# Mutating a minibinder against a PIN family toxin

The target, a putative PIN family toxin from Candidatus Altarchaeota: MVTVVVDTNLFIAGRFNTQSSSNKILDWVVEGTVSAVYSPQIKDENLFILQKVNPPRDFVDKIFKYYNCPHNTLVRPKKRTSACQDKSDNRYLEAAVEGGADYVISNDHHLLDIGEYCGVKILRPGEFTRKIQRKVVVE

The starting minibinder, 87 residues long: MSKLTKREKLIKENARQLRIIIRDVKGAIAEATNMSKKYRKELEKNVKKFKKLLAKVKKVEPKEMQKRIDKVWDKILATLERFAASQ

The binder's helix 1 lay across the target's F48, I49 and I12, past its acidic D7, D89 and D108, to a polar pocket around its S22 and N107. Helix 3 covered the target's F16 and the neighboring R15 and V53. All structures and binding outcomes here were predicted by computer, and none was measured. Each mutant was built on the best design so far, the incumbent, and compared with it.

## The helix 3 edge and the serine pocket

Swapping in E81Q/F83L gave a weaker predicted binder. The binder's E81 had formed a salt bridge with the target's R15 and rested on F16, whereas neutral Q81 only grazed them. L83 lost the contact that F83 had made with the target's N17. Either loss could have been responsible.

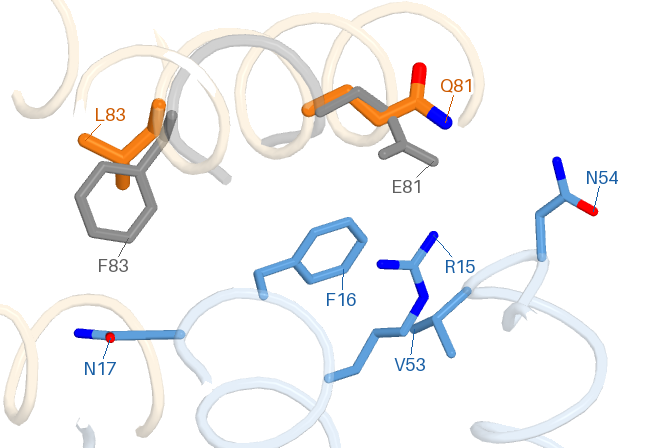
E81Q/F83L near the target's R15, F16 and N17, with old side chains gray, new ones orange and target residues blue. In every panel, a dashed line is a polar contact in that particular model; only those that persist from model to model count as bonds in the text.

One would expect E31Q, by the prediction, to bind far more weakly than the incumbent. The binder's E31 had hydrogen-bonded to the backbone of the target's S21 and S22, and to the S22 and N107 side chains. Carboxylates suit such clusters of donors, so an amide may have anchored this design less well. With no reliable pose for the mutant, that remained a guess.

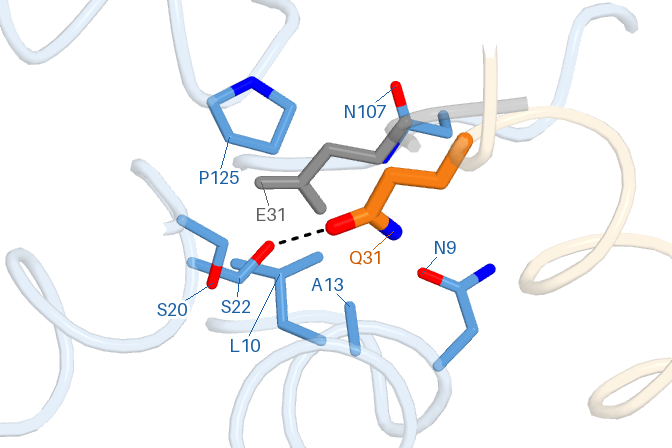
E31Q with the target's S20, S22, N107 and P125.

My read on L77G was a probable loss in predicted affinity. The binder's L77 had packed against the target's F16 and V53, while glycine hardly reached F16. Removing the side chain likely uncovered a greasy patch, and glycine also tends to loosen helices.

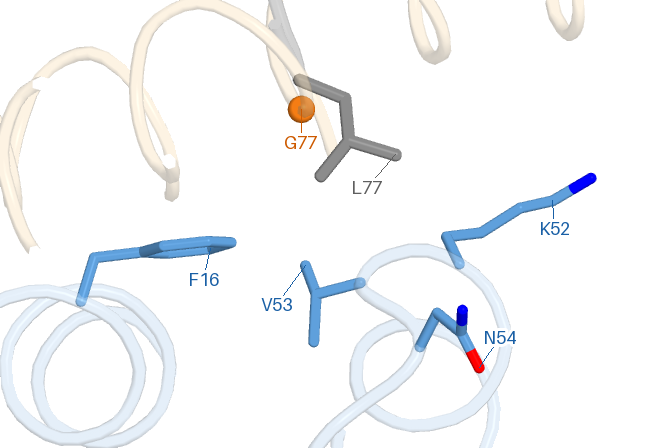
L77G beside the target's F16 and V53.

For G27S/F83Y, predicted binding went down. The binder's S27 hydrogen-bonded to the target's N9, replacing the backbone bond from G27 to N107. Y83 added a hydrogen bond to the target's N17 and packed on F16. These extra contacts did not explain the decline, though position 27 may have been too tight for a side chain. The starting design remained the incumbent.

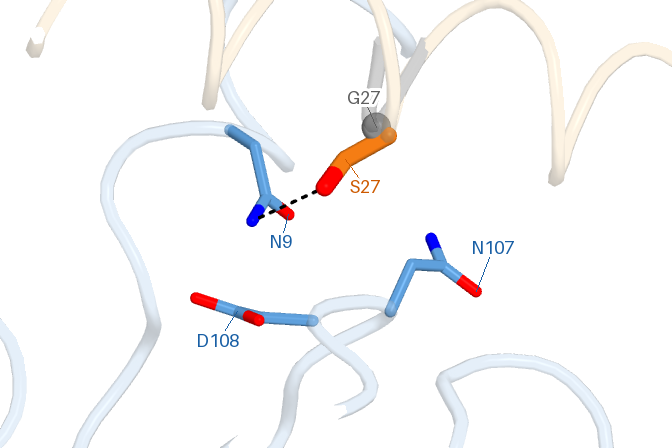
G27S near the target's N9, N107 and D108.

## Helix 1 and its surroundings

The predicted effect of I21F/D24S on affinity was beneficial. The binder's I21 had packed only on the target's K52, but the larger F21 also covered F48 and I49. D24 had made hydrogen bonds to the target's T8 and N9 while sitting near the like charges of D7 and E45. S24 gave up those bonds, escaped the repulsion and stayed against I12. Better packing, charge relief or both could have helped, and this mutant became the incumbent.

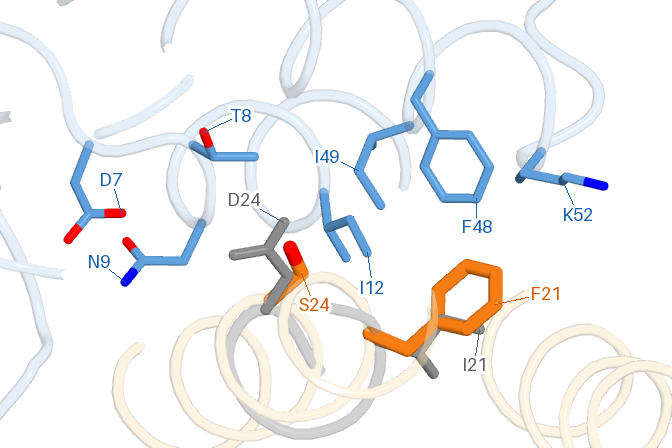
I21F/D24S among the target's D7, T8, N9, I12, F48, I49 and K52.

The T5S/I11V variant was predicted to bind about as well as the incumbent. Neither binder position, one in a loop and one in helix 1, held a lasting contact with the target before or after. The mutations were not kept.

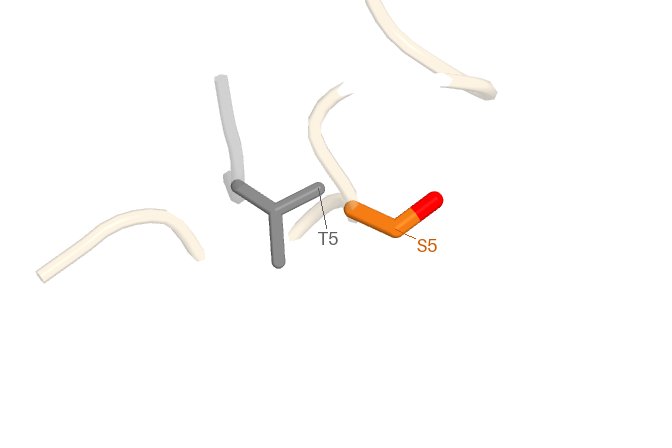
T5S, with no target residue near enough to draw.

With R16Y/E31R swapped in, the binder ended up level with the incumbent in predicted affinity. Its position 16 only brushed the target's E45 with either side chain. R31 lost the glutamate's hydrogen bonds and lay against the target's R124, despite their matching charges. New hydrogen bonds from the binder's N34 and Q87 to the target's N17 and Q19 may have compensated. The incumbent stayed.

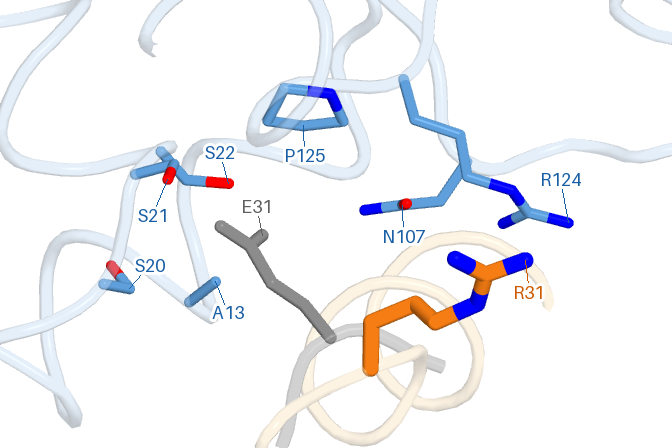
E31R with the target's S21, S22, N107 and R124.

E31K/L77K would be expected to bind the target more weakly. The binder's K31 sat by the target's R124 much as R31 had, while K77 left the hydrophobic V53 for N54. The salt bridge from the binder's E81 to the target's R15 also disappeared. Since a positive charge at 31 had been tolerated once, I suspected L77K more, though neither mutation was isolated.

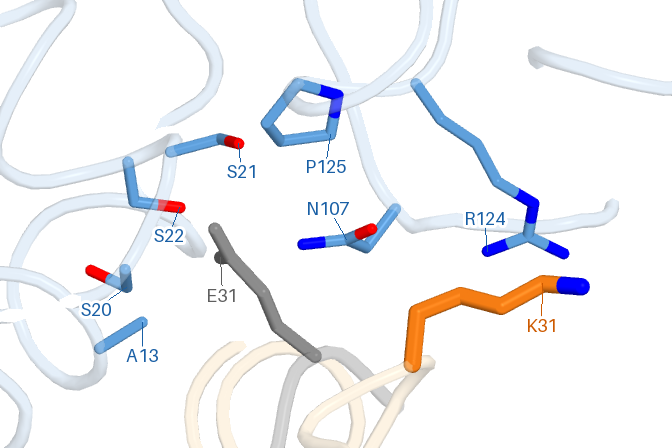
E31K near the target's S22, N107 and R124.

I read Q17N/E31Q as probably making no real difference to predicted affinity. The binder's N17 packed on the target's F48 just as Q17 had. Q31 kept hydrogen bonds to the target's S22 and packed on A13 and P125. E31Q had been very costly in the starting design, so its effect evidently depended on context. Perhaps F21 and S24 made the binder less reliant on this pocket. Neither mutation was carried forward.

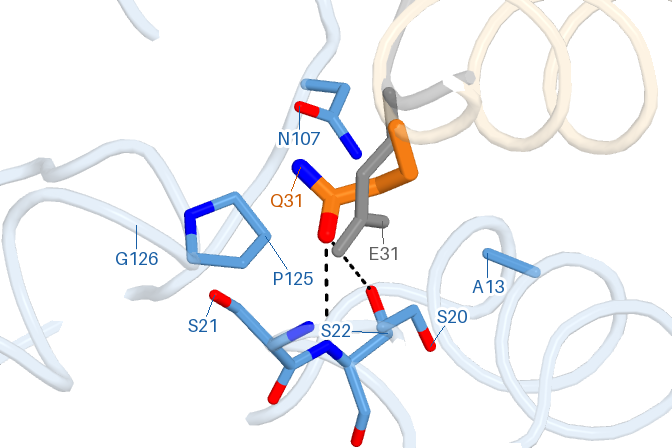
E31Q beside the target's A13, S22 and P125.

## Around the target's F16

For Q17E/L80M, predicted binding moved neither up nor down. The binder's E17 still lay on the target's F48, and M80 took over the leucine's contact with F16, as one flexible hydrophobic side chain often can for another. The binder's L77 lost touch with V53 at no apparent net cost. The incumbent was unchanged.

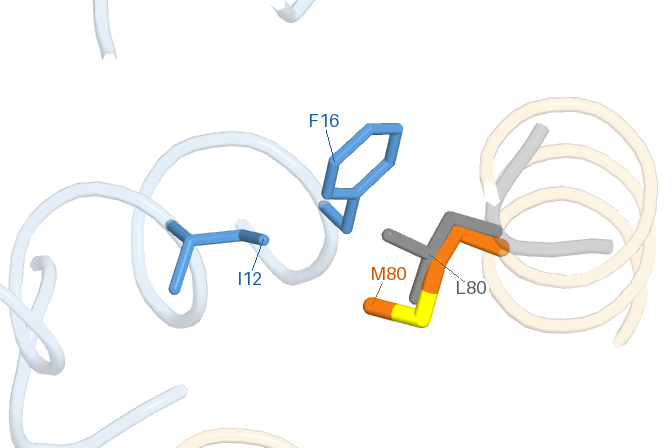
L80M beside the target's I12 and F16.

A78K/A84E had a beneficial effect on computed affinity. The binder's position 78 stayed clear of the target. E84 kept the alanine's contact with the target's F16 and took over the R15 salt bridge from the binder's E81, which now hydrogen-bonded to the target's N54. That rearrangement made A84E the likelier contributor, although K78 could have helped indirectly. Both mutations entered the incumbent.

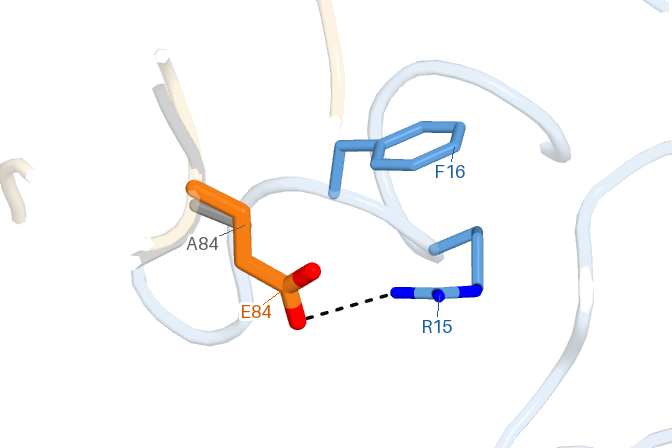
A84E with the target's R15 and F16.

The E31V/L80D variant was predicted to bind far worse, and the model could not place it with any confidence. Valine could not supply the hydrogen bonds that the binder's E31 had made around the target's S22. Aspartate put a charge where the binder's L80 had packed on the target's I12 and F16. Both were plausible liabilities, and the pairing did not separate them.

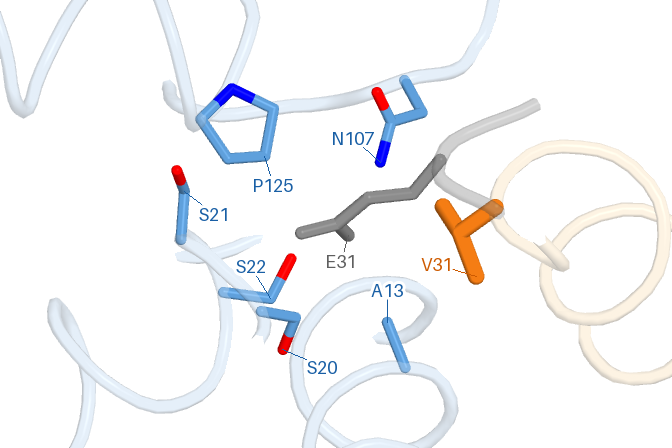
E31V with the target's S21, S22, N107 and P125.

Swapping in F21A/L77Y left a weaker binder in the prediction. The binder's A21 no longer reached the target's F48, I49 or K52, and its W73 lost a hydrogen bond to the K52 backbone. Y77 still packed on the target's F16 and V53 and hydrogen-bonded to N54, while E81 lost its own bond to that residue. Losing the ring at 21 looked costly, but the tyrosine could have shared the blame.

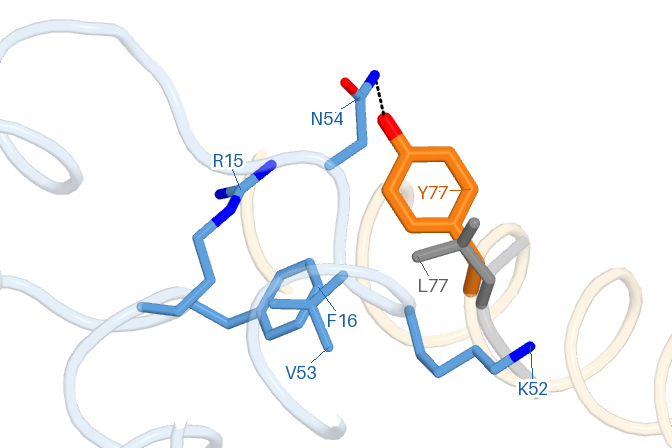
L77Y among the target's F16, V53 and N54.

## A binder loop and the hydrophobic patch

One would expect V60T to bind just as tightly as the incumbent. This binder loop position had no persistent target contact as either valine or the similarly shaped threonine. The mutation was left behind.

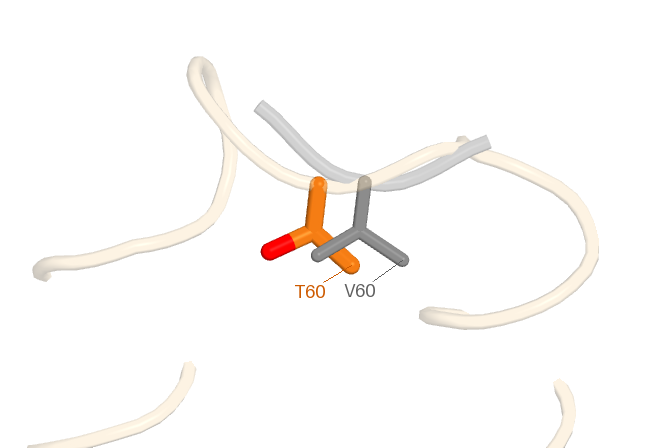
V60T, with no target residue within drawing range.

My read on A28F was a probable gain in predicted affinity. The binder's A28, in helix 1, had only skimmed the target's I12 and A13. Phenylalanine packed against both and reached F16, apparently filling spare room on a hydrophobic surface. As a lone mutation it could take the credit, and it joined the incumbent.

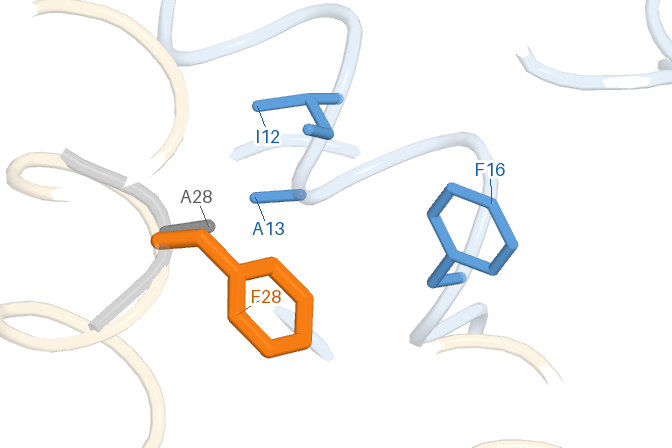
A28F against the target's I12, A13 and F16.

For R16H/L77Y, the direction of predicted binding was downward. The binder's H16 packed on the target's E45, which R16 had only grazed. Y77 again kept the contacts with the target's F16 and V53 and bonded to N54, and again the binder's E81 lost that partner. Both mutants carrying Y77 had now fared worse, suggesting a poor trade, although it was never tested alone.

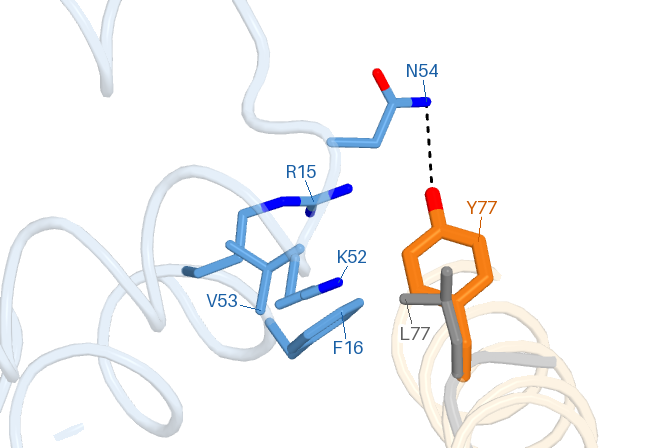
L77Y with the target's F16, K52, V53 and N54.

## What the target wants from a binder

The best design carried I21F/D24S/A28F/A78K/A84E. It had a confidently modelled interface and was predicted to bind far better than the starting design.

Its sequence: MSKLTKREKLIKENARQLRIFIRSVKGFIAEATNMSKKYRKELEKNVKKFKKLLAKVKKVEPKEMQKRIDKVWDKILKTLERFEASQ

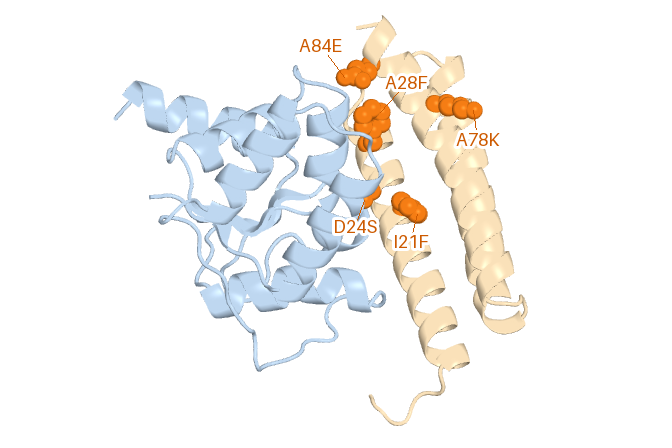
The final complex, with the target pale blue, the binder pale orange and side chains that differ from the start as orange spheres.

The predictions favored hydrophobic coverage of two target patches. On F48 and I49, that meant the binder's F21 alongside I20. Around the target's I12, F16 and V53, it meant the binder's F28, L77 and L80. The aromatic at 28 was the one gain traced to a single mutation. Leucine looked best at 77, where glycine hurt alone and lysine and tyrosine appeared only in weaker mutants. Position 80 appeared to accept methionine.

Among polar positions, the predictions favored a small neutral residue at binder position 24, near the target's acids, and glutamates at 81 and 84, facing its N54 and R15, though these were only tested in pairs. Glutamate was the safest choice at 31, where alternatives were tolerated in some contexts and never brought a gain. The binder's R23, paired with the target's D7, D89 and D108, and its W73, against K52, were never varied.

The changes to avoid, judging by the predictions, were shrinking the hydrophobic side chains at 21 and 77 or putting charge at 77 and 80. Keeping G27 and F83 also looked prudent. Conservative mutations away from the interface offered no predicted benefit.